User: Which surface of bacterial galactosyldiacylglycerol synthase does this minibinder cover?

Target: MKSLHDKSSGELIGEINEKQIQFLIDKLVEEDSTDQDYYINQDQLEQFEKNEGDKTLLQMLKDALGTNDDMDIVWTKS

Starting binder: NNNGDGDDERRRRMLIMRYIIFISQLIAKLIALIRALARSSSEATRADLRRRIMLTPREIAYNREKLLRVIAQ

This is the structural model for those sequences.
């Protein structure tokens, strides 16, 4: 399990498992495990929902994004 | 980590290719959005298209910076 946080506020978004991490890597082209910055916007989330996205993960991200256009998220792995 | 040299190089090459493909798809998406906006008359649809047109270049720029970092490794 890894923790997702909003980069700017530091607020916990939720915890994600290996399958959800792999989804993010596949869809957001994750660079490496120590560079944890991902860019997420409303359009990406809508596209993920249309394209068989992980429902639990997408709901976490939608809740965290709220009415904002976009955000940076971070996750950690040791 | 010397034990991961082969896996690291394979991962690097895959990442570069995935970024190139992904960015190309985003550019194609942006062009399609602009064309859709030109044809749209629904206010709700136009507002959605404008938002997506505004956001897609941000996604492209972010992924371009990631790609350049991987290339520089």
């Amino acid at each position: 399990m890894k923790s997702l946080h909003d980069k700017s506020s530091g607020e916990l978004i939720g915890e994600i498992n290996e399958k959800q991490i792999q989804f993010l890597i596949d869809k957001l082209v994750e660079e490496d495990s120590t560079d944890q910055d991902y860019y997420i916007n409303q359009d990406q989330l809508e596209q993920f929902e249309k394209n068989e996205g992980d429902k639990t993960l997408l709901q976490m991200l939608k809740d965290a994004l709220g009415t904002n256009d976009d955000m940076d998220i971070v996750w950690t792995k040791s | 980590n010397n034990n991961g040299d082969g896996d690291d190089e394979r991962r690097r090459r895959m990442l570069i290719m995935r970024y190139i493909i992904f960015i190309s798809q985003l550019i194609a998406k942006l062009i399609a959005l602009i064309r859709a906006l030109a044809r749209s008359s629904s206010e709700a649809t136009r507002a959605d298209l404008r938002r997506r047109i505004m956001l897609t270049p941000r996604e492209i720029a972010y992924n371009r910076e990631k790609l350049l970092r991987v290339i520089a490794q």

Reply: Two binder helices cover a largely acidic patch, including the target's Val29 and Glu30 in a loop, Tyr38 and Tyr39 on a strand, and Asp43 and Glu46 on a helix. All structures and binding effects here are computed, not measured. Each variant builds on the template, the best design so far.

User: The binder's Tyr19 rests against target Val29 and hydrogen-bonds to its backbone. Is tyrosine 19 to lysine a favourable mutation?

Reply: Yes, it is predicted to be favourable, and this becomes the template. Lys19 keeps both contacts and adds a salt bridge to target Glu30, as does binder Lys66. Matching the loop's negative charge probably helps.

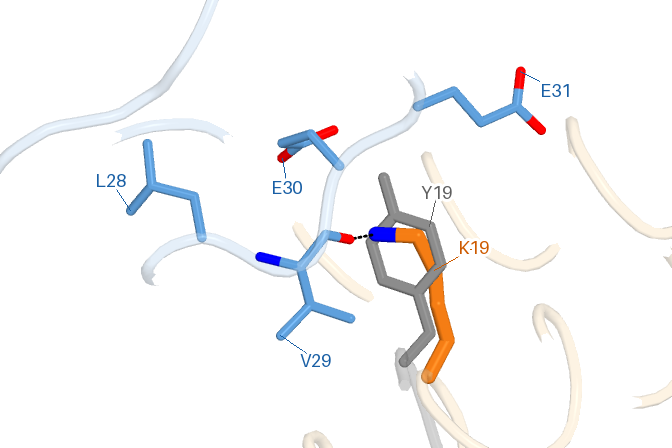
Tyrosine 19 to lysine, with the old side chain gray, the new one orange, and target residues including Val29 and Glu30 blue. Only one of the repeated predictions is pictured each time, with dashes for its possible hydrogen bonds; the text follows the consensus of the predictions, so the two can differ.

User: Leu15 touches target Glu31, and Leu55 touches Asn41 and Asp69. Are leucine 15 to arginine and leucine 55 to tyrosine together beneficial, detrimental or neutral?

Reply: Strongly detrimental in the prediction, so the template stays. No reliable binding arrangement emerges, leaving the cause unclear.

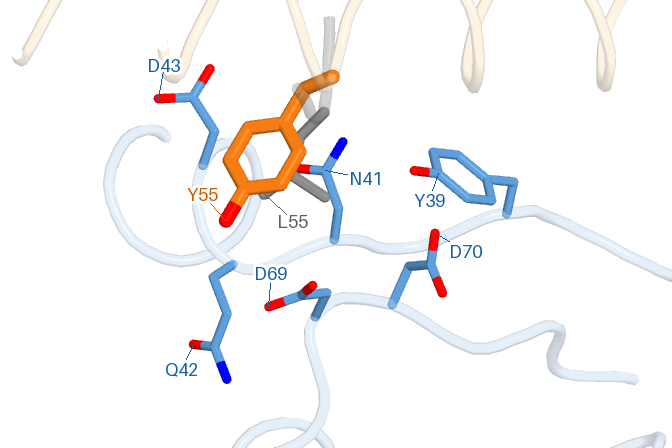
Leucine 55 to tyrosine, near target Asn41 and Asp69.

User: Phe22 contacts target Val29, Lys29 pairs with Asp43, and Arg51 lies against Gln42. Do phenylalanine 22 to lysine, lysine 29 to arginine and arginine 51 to tryptophan improve on the template's affinity?

Reply: No, predicted affinity is far poorer. The binder cannot be placed with confidence. Losing hydrophobic cover over Val29 may contribute, but no mutation is isolated.

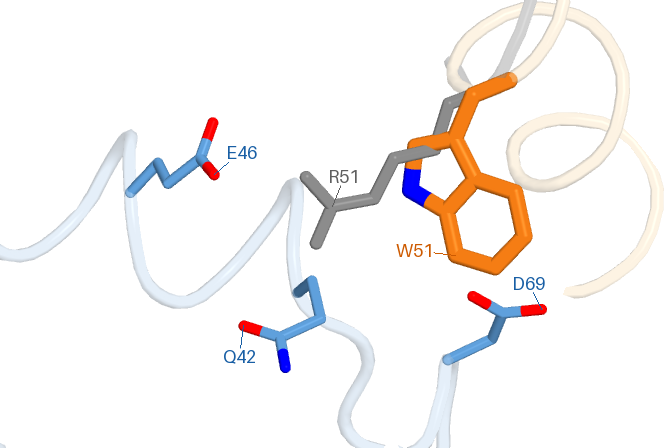
Arginine 51 to tryptophan, overlaid on the template's pose near target Gln42, Glu46 and Asp69.

User: Thr56 grazes target Asp43, while Glu59 and Gln73 hydrogen-bond to target Gln44 and Glu31 respectively. Say we change threonine 56 to lysine, glutamate 59 to methionine and glutamine 73 to histidine. Gain, loss or no real change?

Reply: A large predicted loss. The variant has no dependable pose, so broken hydrogen bonds are only a possible explanation.

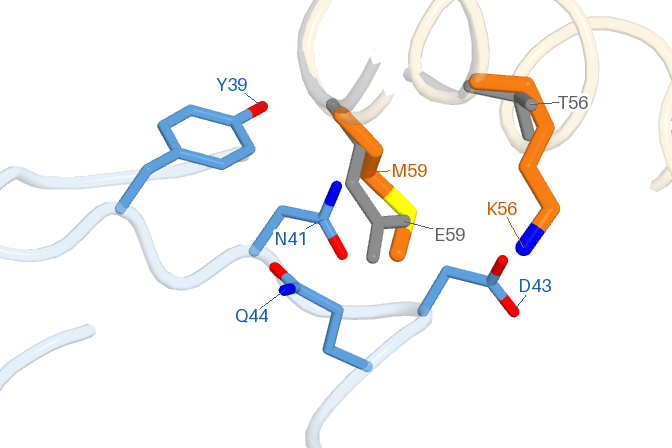
Glutamate 59 to methionine and threonine 56 to lysine, overlaid on the template's pose near target Asp43 and Gln44.

User: Glu59 hydrogen-bonds to target Gln44. Binder Tyr62 bonds to the target's Asp37 backbone and rests on Tyr38 and Tyr39. True or false: glutamate 59 to glutamine with tyrosine 62 to phenylalanine boosts affinity.

Reply: True, predicted affinity rises greatly, and both mutations enter the template. Those hydrogen bonds disappear, but Gln59 fits against target Tyr39 and Gln44, and Phe62 against Asp37, Tyr38 and Tyr39. Shedding a negative charge and a hydroxyl may make burial against this acidic surface less costly.

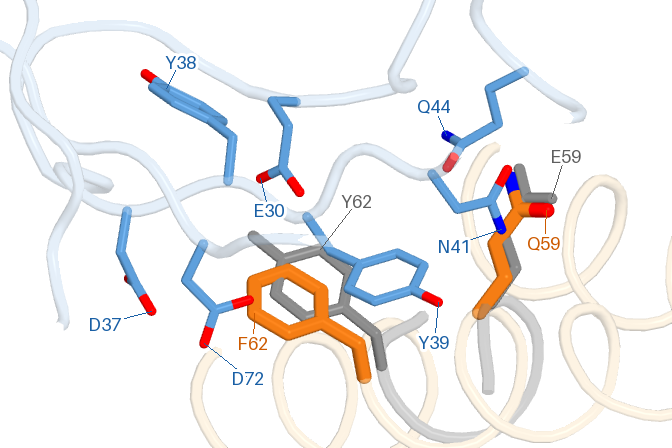
Tyrosine 62 to phenylalanine and glutamate 59 to glutamine, near target Tyr38, Tyr39 and Gln44.

User: Arg18 skims target Val29 and Glu30, Ser24 has no steady contact, and Arg51 now pairs with target Glu46. Arginine 18 to phenylalanine, serine 24 to alanine and arginine 51 to histidine: good or bad idea?

Reply: Good idea, as computed affinity rises, and all three carry forward. His51 hydrogen-bonds to target Asp69, which also gains a salt bridge from binder Arg58. Phe18 only brushes Val29, and Ala24 has no steady partner. Binder Lys19 and Arg58 lose their packing on Val29 and Tyr39. Engaging Asp69 may outweigh that, though the mutations share the credit.

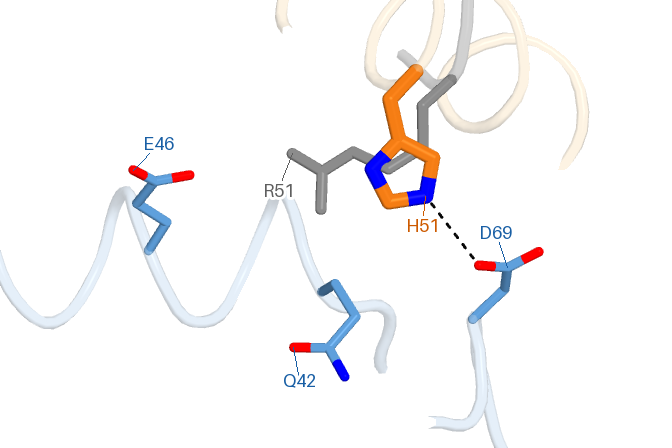
Arginine 51 to histidine, near target Gln42, Glu46 and Asp69.

User: Asp7 makes no lasting target contact. Is aspartate 7 to glutamate favourable?

Reply: It is predicted to be neutral, so the template keeps Asp7. Glutamate carries the same charge and also lacks a partner, which probably explains the tie.

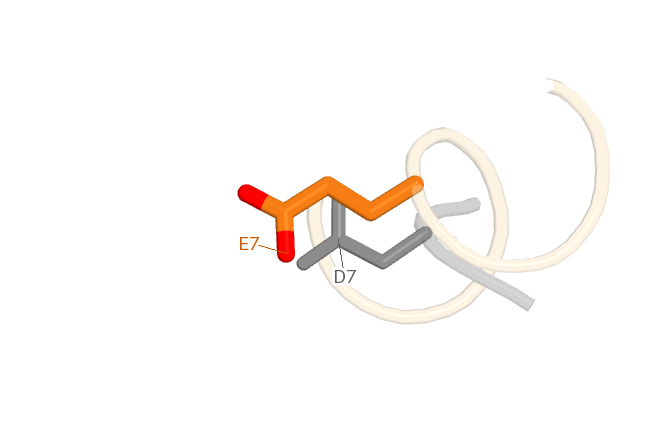
Aspartate 7 to glutamate, with no target residue close enough to draw.

User: His51 bonds to target Asp69, Arg52 pairs with Asp43 and Glu46, and Gln59 touches Tyr39 and Gln44. Choose a label for histidine 51 to arginine, arginine 52 to lysine and glutamine 59 to glutamate: beneficial, detrimental or neutral.

Reply: Detrimental, by a wide computed margin. Glu59 regains its hydrogen bond to Gln44, but Arg51 hardly reaches Glu46, and Lys52 loses the Asp43 salt bridge. Target Asp69 loses its bonds to binder positions 51 and 58. These losses and the added acid plausibly outweigh contacts gained elsewhere.

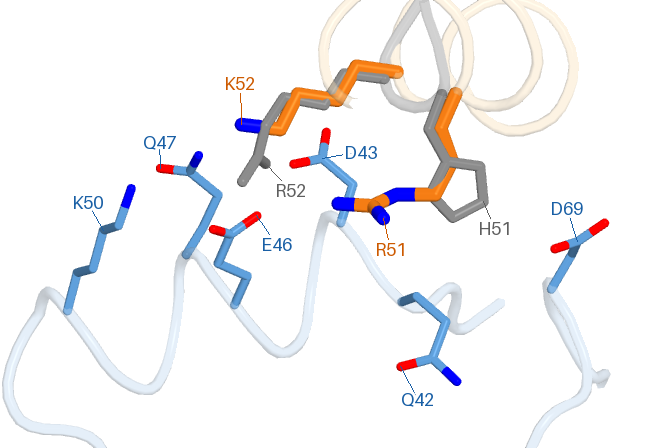
Arginine 52 to lysine and histidine 51 to arginine, near target Asp43, Glu46 and Asp69.

User: Lys29 forms a salt bridge with target Asp43. Does lysine 29 to glutamine give better affinity than the template has?

Reply: No, much poorer affinity is expected. Neutral Gln29 only grazes target Asp43 and Gln47, and binder Arg58 loses its bridge to Asp69. This single mutation suggests that positive charge matters here.

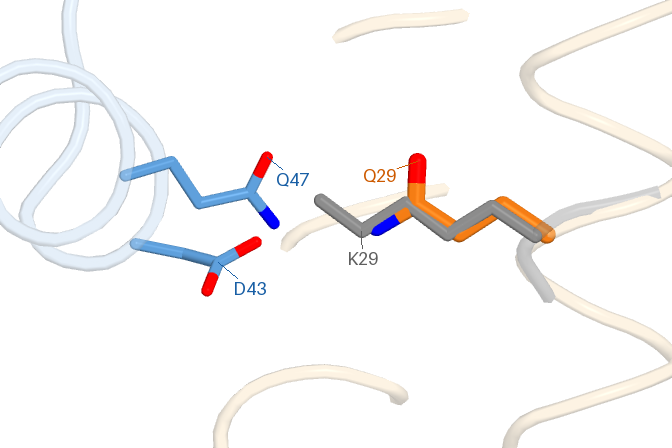
Lysine 29 to glutamine, near target Asp43 and Gln47.

User: Phe18 just brushes target Val29. Suppose we change phenylalanine 18 to isoleucine. Gain, loss or no real change?

Reply: A large modelled loss. Ile18 brushes Val29 too, so local contacts do not explain it. Binder Arg58, Phe62 and Lys66 lose contacts with target Asp69, Asp37 and Gln36 respectively, perhaps reflecting a shifted fit.

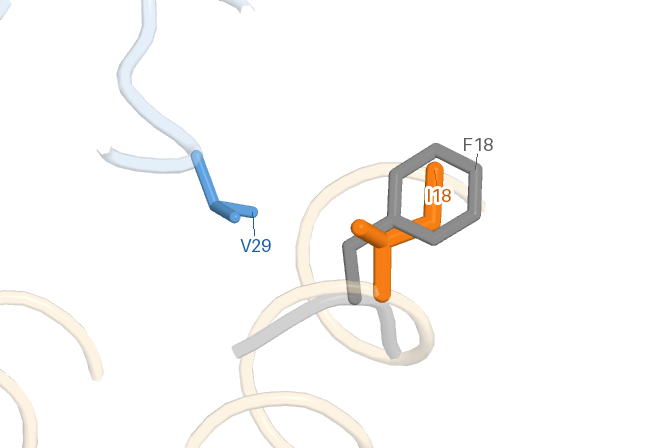
Phenylalanine 18 to isoleucine, near target Val29.

User: Phe22 covers target Val29, Lys29 pairs with Asp43, and Lys66 bonds to Glu30, Gln36 and the Asp37 backbone. True or false: phenylalanine 22 to lysine, lysine 29 to leucine and lysine 66 to glutamine boost affinity.

Reply: False; predicted affinity falls steeply. No trustworthy pose remains, possibly because salt bridges and hydrophobic packing are removed together.

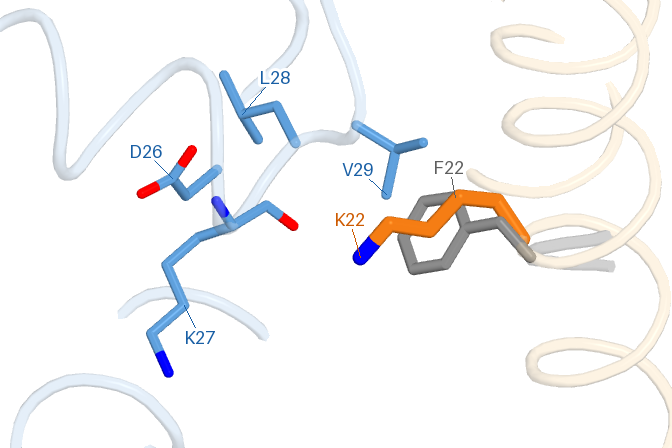
Phenylalanine 22 to lysine, overlaid on the template's pose near target Lys27 and Val29.

User: Gln59 meets target Tyr39 and Gln44, and Lys66 holds Glu30, Gln36 and Asp37. Glutamine 59 to leucine with lysine 66 to isoleucine: good or bad idea?

Reply: Bad idea; computed binding drops sharply. The binder's placement is uncertain, but isoleucine cannot supply lysine's charge or hydrogen bonds, which may contribute.

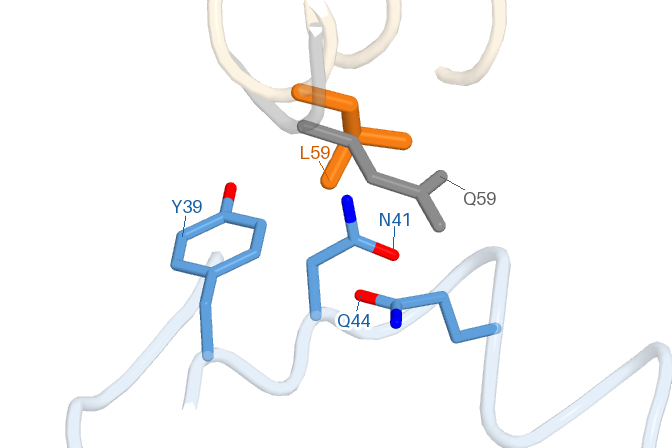
Glutamine 59 to leucine, overlaid on the template's pose near target Tyr39 and Gln44.

User: Phe22 sits on target Val29, and Asn63 skims Leu28 and Glu30. Is phenylalanine 22 to leucine with asparagine 63 to leucine favourable?

Reply: No, it is predicted to be very unfavourable, with no reliable pose. The smaller Leu22 might cover Val29 poorly, or Leu63 might suit its charged neighbour badly. The effects cannot be separated.

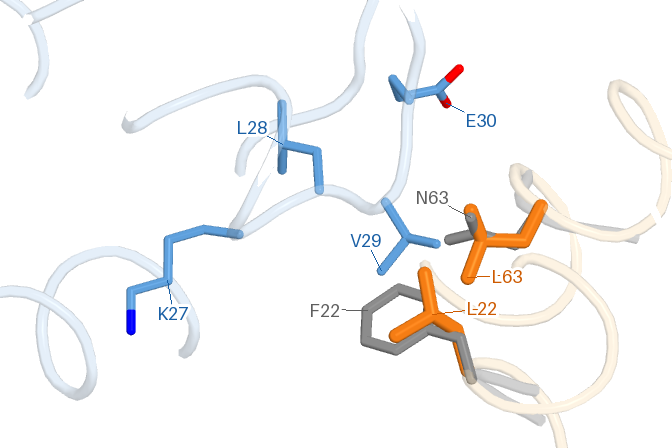
Phenylalanine 22 to leucine and asparagine 63 to leucine, overlaid on the template's pose near target Leu28, Val29 and Glu30.

User: Lys66 bridges to target Glu30 and hydrogen-bonds to Gln36 and the Asp37 backbone. Is lysine 66 to asparagine alone beneficial, detrimental or neutral?

Reply: Highly detrimental in the prediction, and the complex becomes uncertain. Short, neutral asparagine probably cannot maintain that network, consistent with the losses in variants carrying glutamine or isoleucine here.

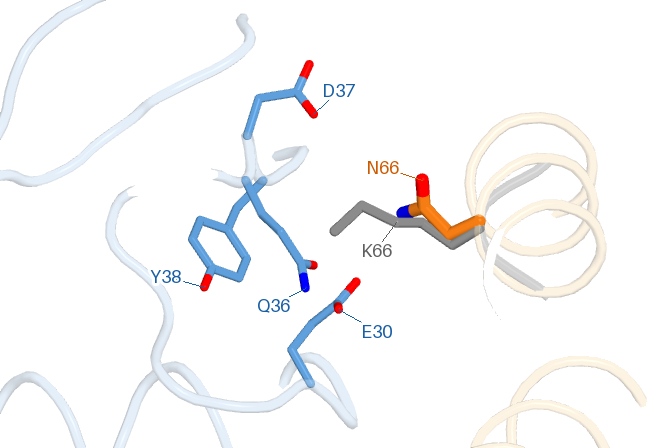
Lysine 66 to asparagine, overlaid on the template's pose near target Glu30, Gln36 and Asp37.

User: Gln59 contacts target Tyr39 and Gln44, and Phe62 contacts Asp37, Tyr38 and Tyr39. Do glutamine 59 to glutamate and phenylalanine 62 to tyrosine improve affinity?

Reply: No, modelled affinity is far poorer. Glu59 hydrogen-bonds to target Gln44, and Tyr62 to Glu30 and the Asp37 backbone. Those bonds may not repay the added charge repulsion and the cost of stripping water from polar groups.

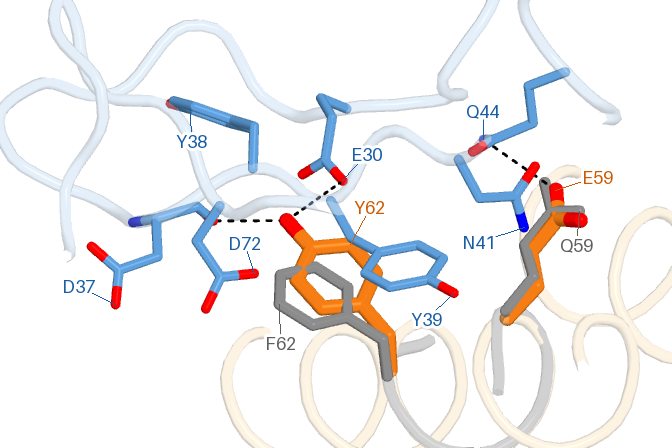
Phenylalanine 62 to tyrosine and glutamine 59 to glutamate, near target Glu30, Asp37 and Gln44.

User: Phe18 lightly touches target Val29. Say we change phenylalanine 18 to methionine. Gain, loss or no real change?

Reply: A large predicted loss, although Met18 makes fuller contact with Val29. As with isoleucine, binder Arg58 loses target Asp69 and Lys66 loses Gln36, so the ring may help position the binder indirectly.

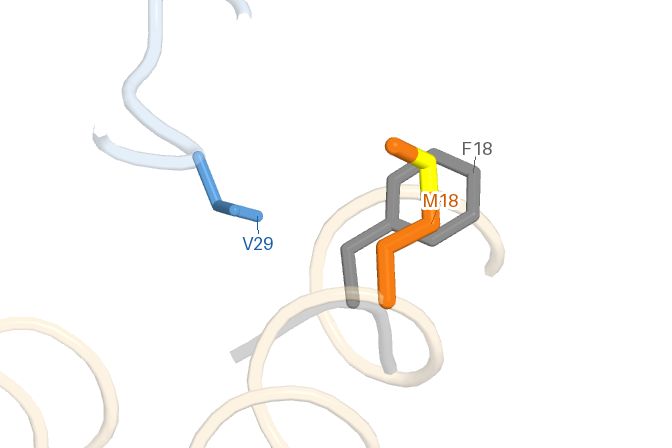
Phenylalanine 18 to methionine, near target Val29.

User: Which design is best overall?

Reply: The one combining arginine 18 to phenylalanine, tyrosine 19 to lysine, serine 24 to alanine, arginine 51 to histidine, glutamate 59 to glutamine and tyrosine 62 to phenylalanine. Its interface is confidently modelled, and its predicted binding is far better than the starting binder's.

Final binder: NNNGDGDDERRRRMLIMFKIIFIAQLIAKLIALIRALARSSSEATRADLRHRIMLTPRQIAFNREKLLRVIAQ

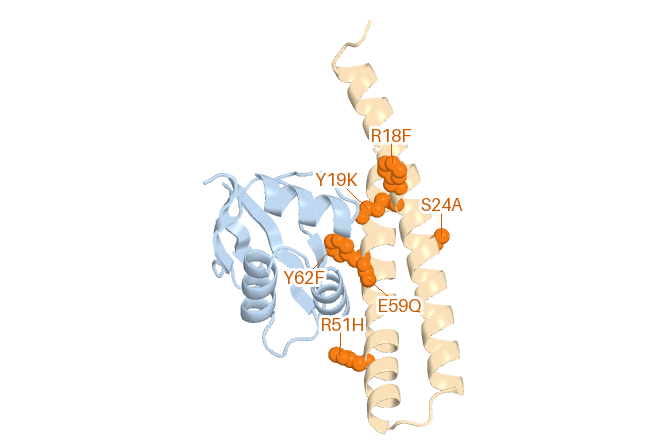
The final complex, with the target pale blue, the binder pale orange and the changed side chains as orange spheres.

User: What does this target want from a binder?

Reply: The predictions favour positive binder side chains facing target acids: Lys19 and Lys66 at Glu30, Lys29 at Asp43, Arg52 at Asp43 and Glu46, and Arg58 at Asp69 and Asp70. Binder His51 adds a hydrogen bond to Asp69.

They also favour neutral Gln59 together with Phe62 against the target's strand tyrosines, and aromatic Phe22 and Phe18 near its Val29. Single mutations give the clearest support for binder Phe18, Lys29 and Lys66.

On the binder, they argue against removing the charge at 29 or 66, putting isoleucine or methionine at 18, and pairing glutamate at 59 with tyrosine at 62, even though that pair adds hydrogen bonds.